Fitting a minibinder to GlcG protein

This site on GlcG protein asks a binder to cover exposed hydrophobic side chains while accommodating the acids, bases and amides around them. The starting design, a 74-residue minibinder, meets the target's helices and loops with strands and loops of its own.

Target sequence: MSALTLKLALNLATHALAAGRQISAAPLAVAVLDGGGHLVALQREDGASLLRPHIAIGKAWGAIALGKGSRLLALDAQQRPAFFAALNGMGKSEVVPAPGGVLIRDEHGQVIGAMGISGDTSDIDEQCAISAIEAQGLRADAGVVV

Starting binder: DSDDSKWKVHSAEIGGKQIIIWYRLKDGILTIHIIIKDKDGDGDDDDPSESFLIRIQFDKDGNIVKAVASSSSN

Co-folded model of the target and the binder:
Amino acid sequence: MSALTLKLALNLATHALAAGRQISAAPLAVAVLDGGGHLVALQREDGASLLRPHIAIGKAWGAIALGKGSRLLALDAQQRPAFFAALNGMGKSEVVPAPGGVLIRDEHGQVIGAMGISGDTSDIDEQCAISAIEAQGLRADAGVVV
Amino acid sequence: DSDDSKWKVHSAEIGGKQIIIWYRLKDGILTIHIIIKDKDGDGDDDDPSESFLIRIQFDKDGNIVKAVASSSSN
């Protein structure tokens, strides 16, 4: 599988938003980052509140930076509050430890990027991202062990 | 079809709740993810929802080999 391109990122974002519209989700913001954690695409639906794009980016960025889906980061934050407080104290507050940040892996298991979504409940945000990633033939890694 | 790995979804409303059923059949495993949330919520990431996850594994003849279910609240 090739690296995360703009074309792939836009397809991912479009599919995630379509999944949300199919269930009449609250307005979503979707961020797609590459494997280096750089923002490639951001889409905010009409009516998504001011913080939604920032939360979406923070979910995806935290997943790339810490190497696991933001659902697992949420569990980590509960177990290691001092560590997450220290991250905020570094002047970096871009980690949002809540479900909805999903690693994008190729068929070899290599992380090629991450998708972050904010706008509805965290379960809805996460499932929209999983649906979009899998529709592109890629592996979604939300940090769920099932 | 060639897109069987795509998630499918249906939703319904009852008593102010939205019930969303996502499902996917991939590699002989049917995954059903049911999410229940308030219909009138403001869409906050910390709004509560309940989810139920069902996984059913089939063999090549369509017989159930394994079935598990779990639930969570967020």

Every structure here is predicted, and every effect is computed from the modelled interface rather than measured. Each trial makes substitutions in the template, the best binder so far, which changes only when a variant beats it.

1. Do Ile35 to Arg and Asp44 to Tyr improve binding? No, a large regression is predicted. Ile35, on strand 3, lies against target Asp123 and Ile124, while loop residue Asp44 only grazes the target. The variant cannot be placed reliably, so its contacts are unknown. A long, charged arginine may fit poorly beside target Ile124, but the tyrosine could also be responsible.

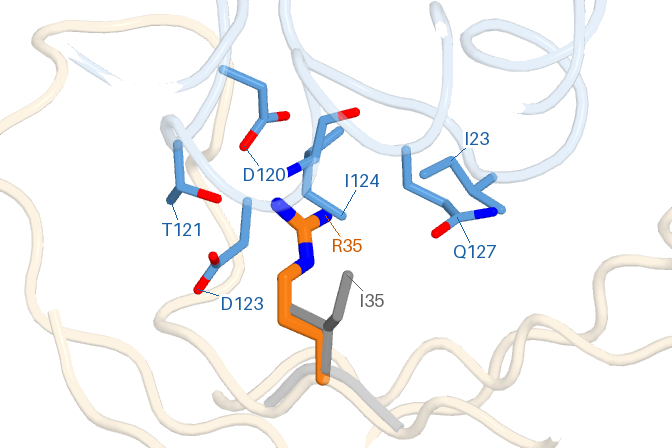
Ile35 to Arg, overlaid on the template's pose, with the old side chain gray, the new one orange and target residues, including Asp123 and Ile124, blue. These views use one predicted model apiece and draw its polar contacts as dashes; the description keeps to bonds found in a majority of the models.

2. Are Ser5 to Asn and Ser51 to Lys an upgrade or a downgrade? Neither; the prediction is a sideways move. On strand 4, Lys51 forms a salt bridge with target Glu126 and rests on Asp123, but also approaches target Arg71, so attraction and repulsion may cancel. Asn5, in a loop, hardly reaches the target.

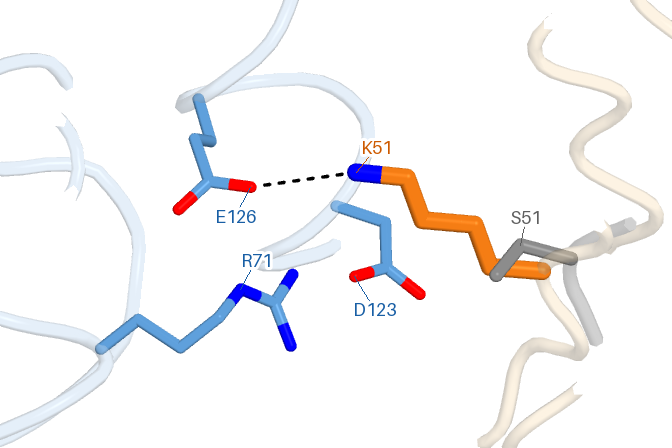
Ser51 to Lys, with target Arg71, Asp123 and Glu126.

3. What happens to affinity with Ser5 to Lys and Asp47 to Gln? Predicted affinity holds steady. Position 5 makes no lasting contact in either form. Gln47 settles against target Thr121, while the binder's Gly43, in the same loop, loses a backbone hydrogen bond to target Arg52, plausibly an even trade.

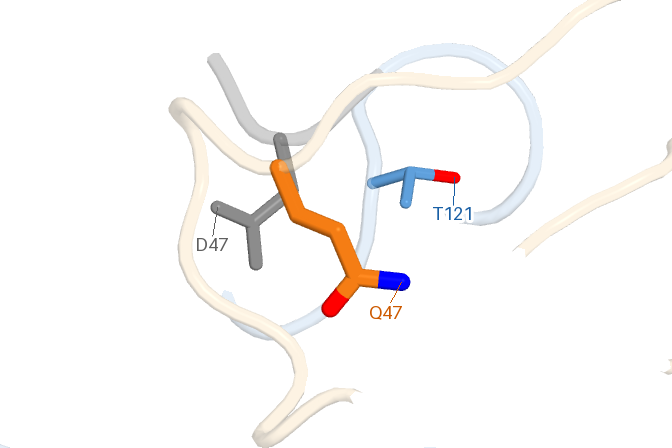
Asp47 to Gln, with target Thr121.

4. Does the variant with Val9 to Ala and Ala12 to Phe outperform the template? It does in the prediction, and both substitutions are kept. On strand 1, Val9 leans on target Gln22 and Ile23, whereas Ala9 makes a backbone hydrogen bond to Gln22. The binder's Lys37 also gains contact with target Ile124. A smaller side chain may let the strand settle closer, although Phe12, which has no lasting contact, could contribute indirectly.

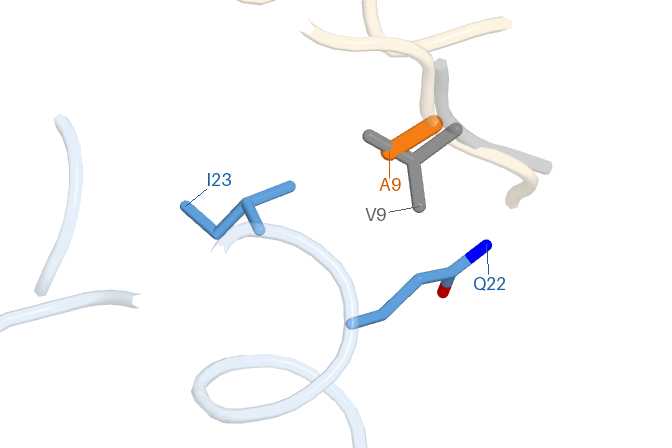
Val9 to Ala, with target Gln22 and Ile23.

5. What is the verdict on Gln18 to Arg with Val68 to Ala? Neutral, with predicted binding unchanged. Gln18, on strand 2, hydrogen-bonds to the backbone of target Ile23, and arginine reaches Ser24 as well. Perhaps offsetting this, binder Trp7 and Lys37 lose packing against target Glu134 and Ile124, respectively. Position 68 stays clear of the target here.

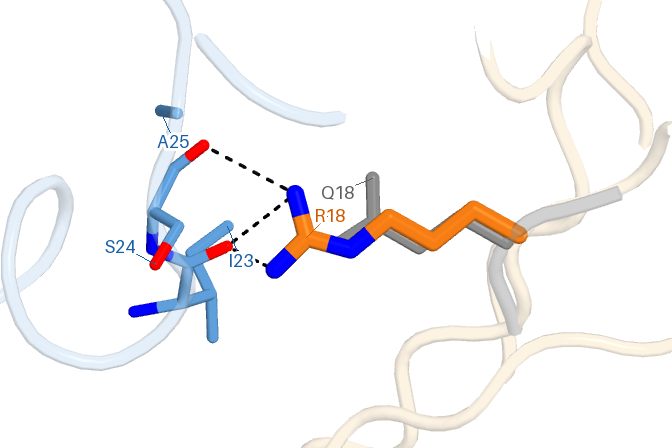
Gln18 to Arg, with target Ile23, Ser24 and Ala25.

6. Do Trp7 to His and His33 to Asn represent an improvement? No, predicted binding regresses. Loop residue Trp7 covers target Ile130, Ser131 and Glu134 and hydrogen-bonds to the last. Histidine gains a bond to target Gln127 but gives up Ile130 and the bond to Glu134. Position 33 keeps its own bond to Gln127, making the loss of the broad indole ring the likelier cause.

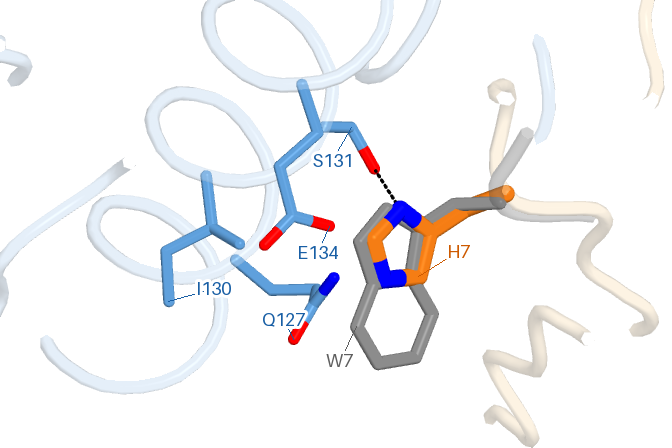
Trp7 to His, with target Gln127, Ile130, Ser131 and Glu134.

7. Is Gly43 to His with Asp45 to Arg an upgrade or a downgrade? Neither, as modelled. Loop residue Asp45 forms salt bridges with target Arg52 and Lys59 and hydrogen bonds with Ser118 and Ser122; arginine merely brushes Arg52. His43 adds contact with target Ala26. The aspartate's network may be worth less than it looks, since it must shed water and sit near target Asp125.

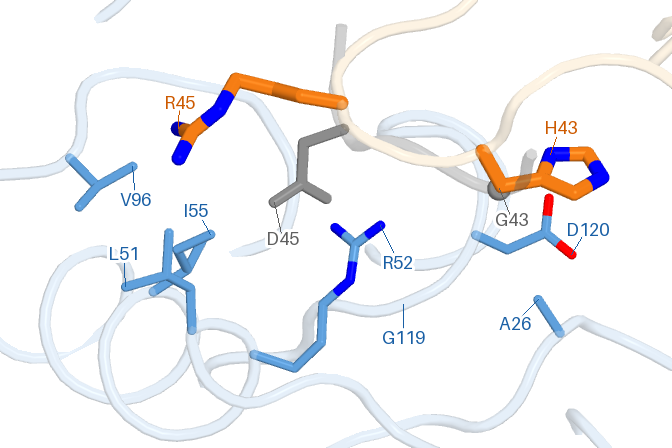
Asp45 to Arg and Gly43 to His, with target residues including Ala26, Arg52 and Ile55.

8. How does affinity respond to Lys37 to Asn and Asp47 to His? Computed affinity falls. On strand 3, Lys37 pairs with target Asp120. Asparagine keeps the packing against target Thr121 and Ile124 but offers only a neutral hydrogen bond, which suggests that the charge matters. Position 47 remains peripheral, yet its loop changes partners: binder Asp45 loses both salt bridges as Asp44 takes up target Arg52.

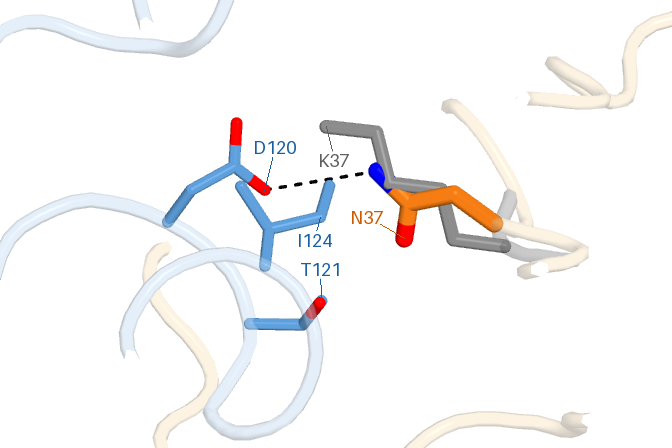
Lys37 to Asn, with target Asp120, Thr121 and Ile124.

9. Does Trp22 to Ser with Ser51 to Asn beat the template? No, it is predicted to underperform. From strand 2, Trp22 spans target Ala19, Ile23, Gln127 and Cys128, while serine reaches only Gln127. Asn51 gains a hydrogen bond to target Asp123, apparently too little to pay for the hydrophobic surface left uncovered.

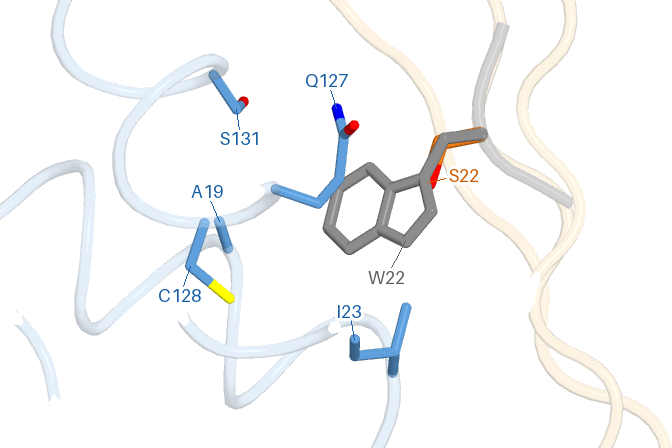
Trp22 to Ser, with target residues including Ala19, Ile23, Gln127 and Cys128.

10. What is the verdict on Asp45 to Tyr and Asn74 to Gln? Neutral; modelled binding is about the same. Tyr45 exchanges the aspartate's polar network for packing against target Leu51 and Ile55, so this patch seems to accept either chemistry. At the binder's end, Gln74 lies against target Asp123 as asparagine does.

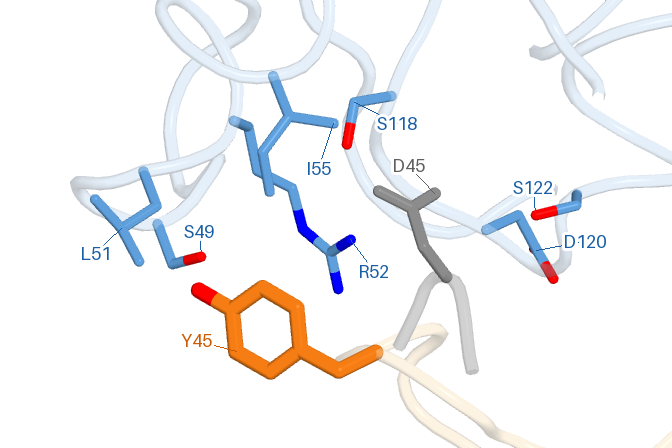
Asp45 to Tyr, with target residues including Leu51, Arg52 and Ile55.

11. Do Gln18 to Lys and Asp42 to Lys improve binding? Yes, an improvement is predicted, and both enter the template. Lys18 bonds to the backbone of target Ser24 as well as Ile23, while loop position 42 loses its faint contact with target Arg52. Arg18 makes the same bonds without a gain in trial 5, so they are an incomplete explanation. Reducing the negative charge of the binder's acidic loop may also help.

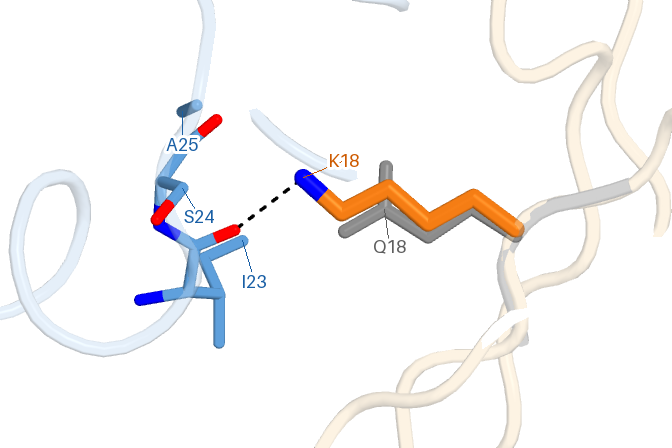
Gln18 to Lys, with target Ile23, Ser24 and Ala25.

12. Are Lys8 to Leu and Lys37 to Leu an upgrade or a downgrade? A predicted downgrade. Position 8, on strand 1, skims target Gln22 either way. Leu37 retains target Ile124 but loses Thr121 and the salt bridge to Asp120. Together with trial 8, this suggests that lysine supplies both a hydrocarbon stem for packing and a useful charged tip.

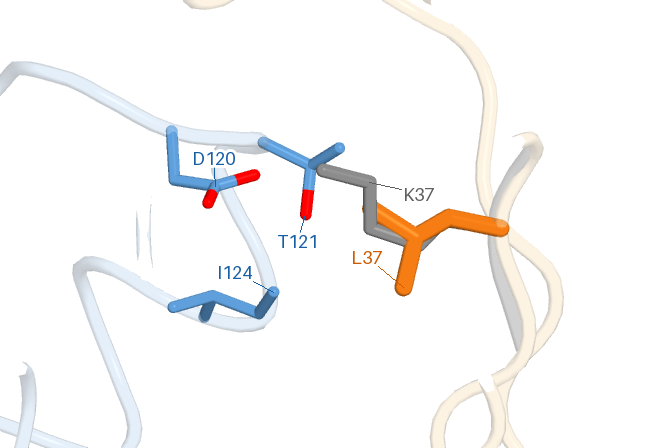
Lys37 to Leu, with target Asp120, Thr121 and Ile124.

13. What happens to affinity with Ser11 to Val and His33 to Asn? Predicted affinity rises, and the pair is carried forward. Ser11, on strand 1, has no stable partner, whereas valine meets target Ile23. On strand 3, Asn33 preserves histidine's hydrogen bond to target Gln127. The new hydrophobic contact is a plausible cause, though neither substitution is tested alone and several other contacts change.

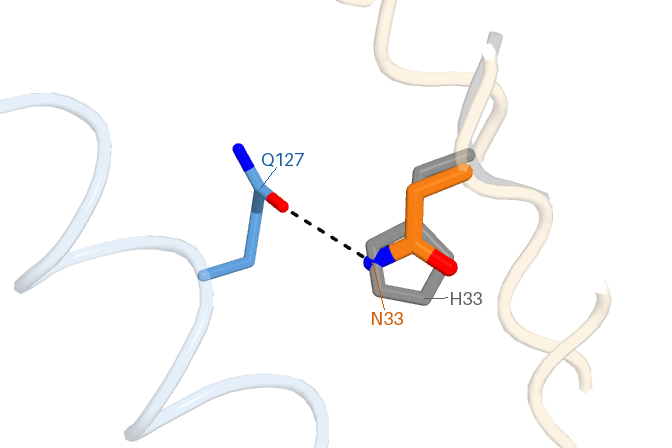
His33 to Asn, with target Gln127.

14. Does Phe52 to His with Val68 to Ala outperform the template? Yes, as computed, and it becomes the new template. Position 52 has no lasting target contact, and position 68, on strand 5, now touches target Val146 as either residue. Binder Leu53 and Arg55 gain packing against Val146, hinting at a better seating of the sheet. Direct contacts do not explain the gain.

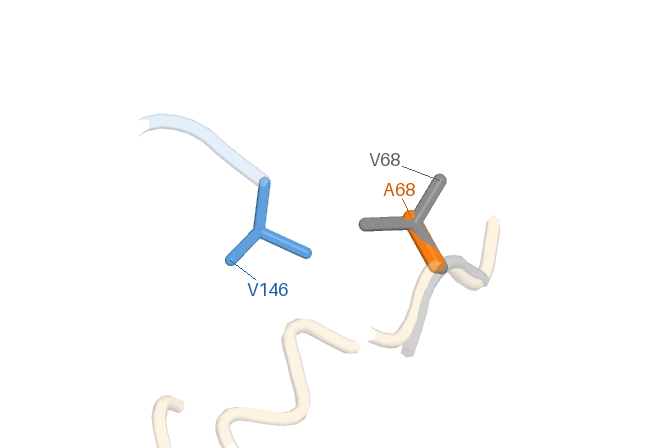
Val68 to Ala, with target Val146.

15. What is the verdict on Lys37 to His and Arg55 to Leu? Unfavorable, with much weaker predicted binding. His37 keeps target Thr121 but loses the salt bridge to Asp120, and Leu55, on strand 4, lets go of target Val146. The binder shifts, and its Asp45 loses several polar contacts. Loosening two separate anchors may explain the size of the drop.

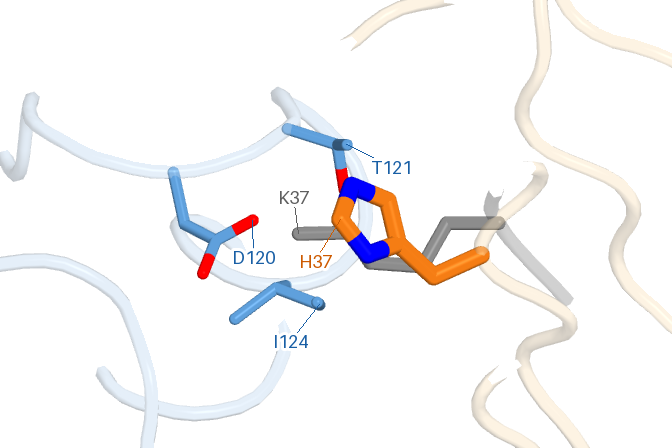
Lys37 to His, with target Asp120, Thr121 and Ile124.

16. Are Ile20 to Leu and Glu50 to Asp an improvement? No, a regression is predicted. On strand 2, either isomer at position 20 touches target Ile23 and Ile124. Glu50 only skirts target Asp123, whereas Asp50 rests on target Thr121, with which binder Ser49 loses its hydrogen bond and packing. That exchange or leucine's different branching could be the cost.

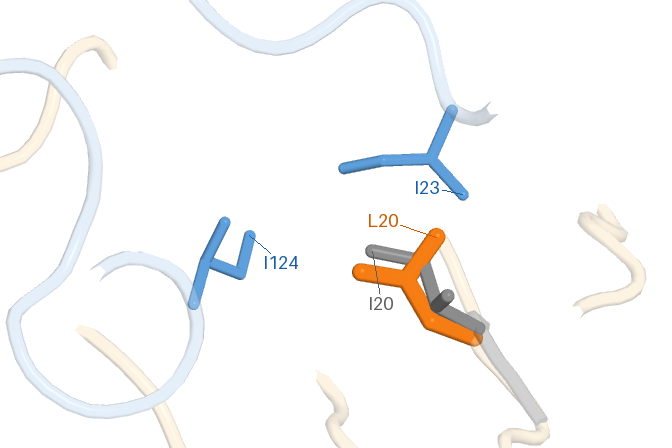
Ile20 to Leu, with target Ile23 and Ile124.

17. Is Lys8 to Asn with Leu53 to Glu an upgrade or a downgrade? A large predicted downgrade. Position 8 stays marginal. Leu53, on strand 4, covers target Val144 and Val146, but glutamate holds neither, and binder Ala68 loses Val146 too. A carboxylate is costly to bury against valines, which probably accounts for much of the loss.

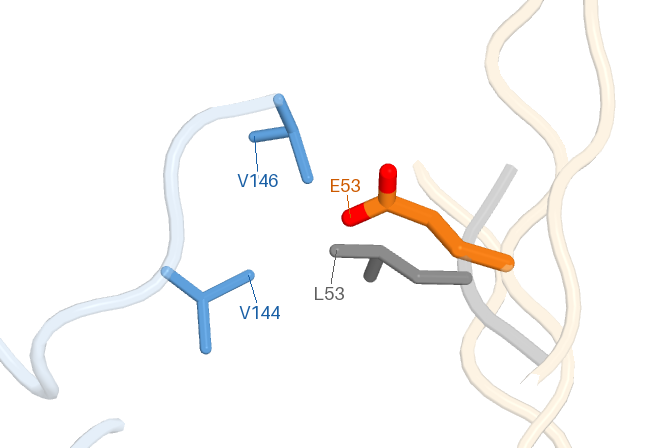
Leu53 to Glu, with target Val144 and Val146.

18. How does affinity respond to Ala9 to Val and Trp22 to Phe? Modelled affinity falls. Val9 restores packing against target Gln22 and Ile23, while Phe22 keeps target Ile23 and Gln127 but misses Ala19. The binder shifts, and its Trp7 parts from Gln127. Trials 4 and 9 suggest that either added bulk at 9 or a smaller side chain at 22 could contribute.

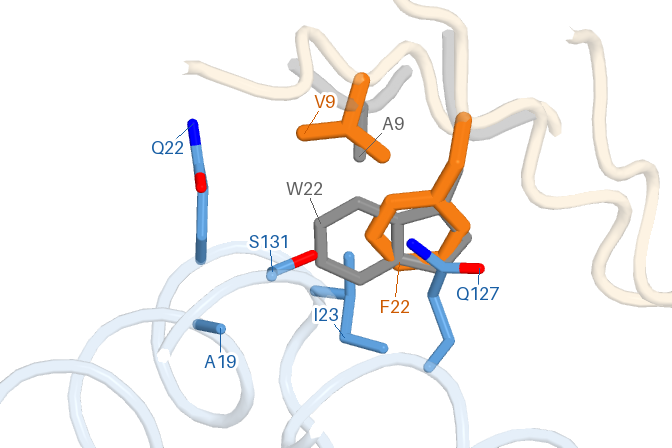
Trp22 to Phe and Ala9 to Val, with target residues including Ala19, Gln22, Ile23 and Gln127.

The best design overall comes from trial 14 and is predicted to bind far better than the start, with a confidently modelled interface. It carries Val9 to Ala, Ser11 to Val, Ala12 to Phe, Gln18 to Lys, His33 to Asn, Asp42 to Lys, Phe52 to His and Val68 to Ala.

Final binder: DSDDSKWKAHVFEIGGKKIIIWYRLKDGILTINIIIKDKDGKGDDDDPSESHLIRIQFDKDGNIVKAAASSSSN

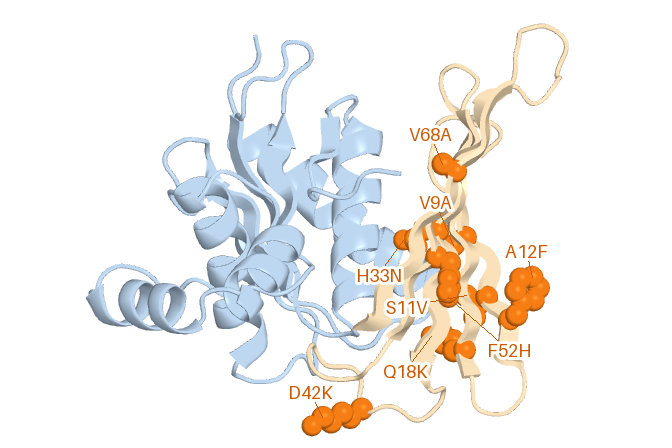
The final complex, with the target pale blue, the binder pale orange and side chains that differ from the start as orange spheres.

Because substitutions come in pairs, preferences at single positions are inferences. The predictions favor broad hydrophobic cover of the target's helices: tryptophans at binder positions 7 and 22, isoleucines at 20 and 35 against target Ile124, and valine at 11 against target Ile23, with a small residue at 9. Target Val144 and Val146 call for a nonpolar partner such as binder Leu53, supported by Arg55 and Ala68.

Among polar contacts, the predictions favor binder Lys37 opposite target Asp120, and hydrogen-bonding side chains at 18 and 33 for the target's Ile23–Ser24 backbone and Gln127. Binder position 45 is more tolerant than its salt bridges suggest. The changes to avoid are shrinking either tryptophan, removing the charge at 37, and putting charge at 35 or 53.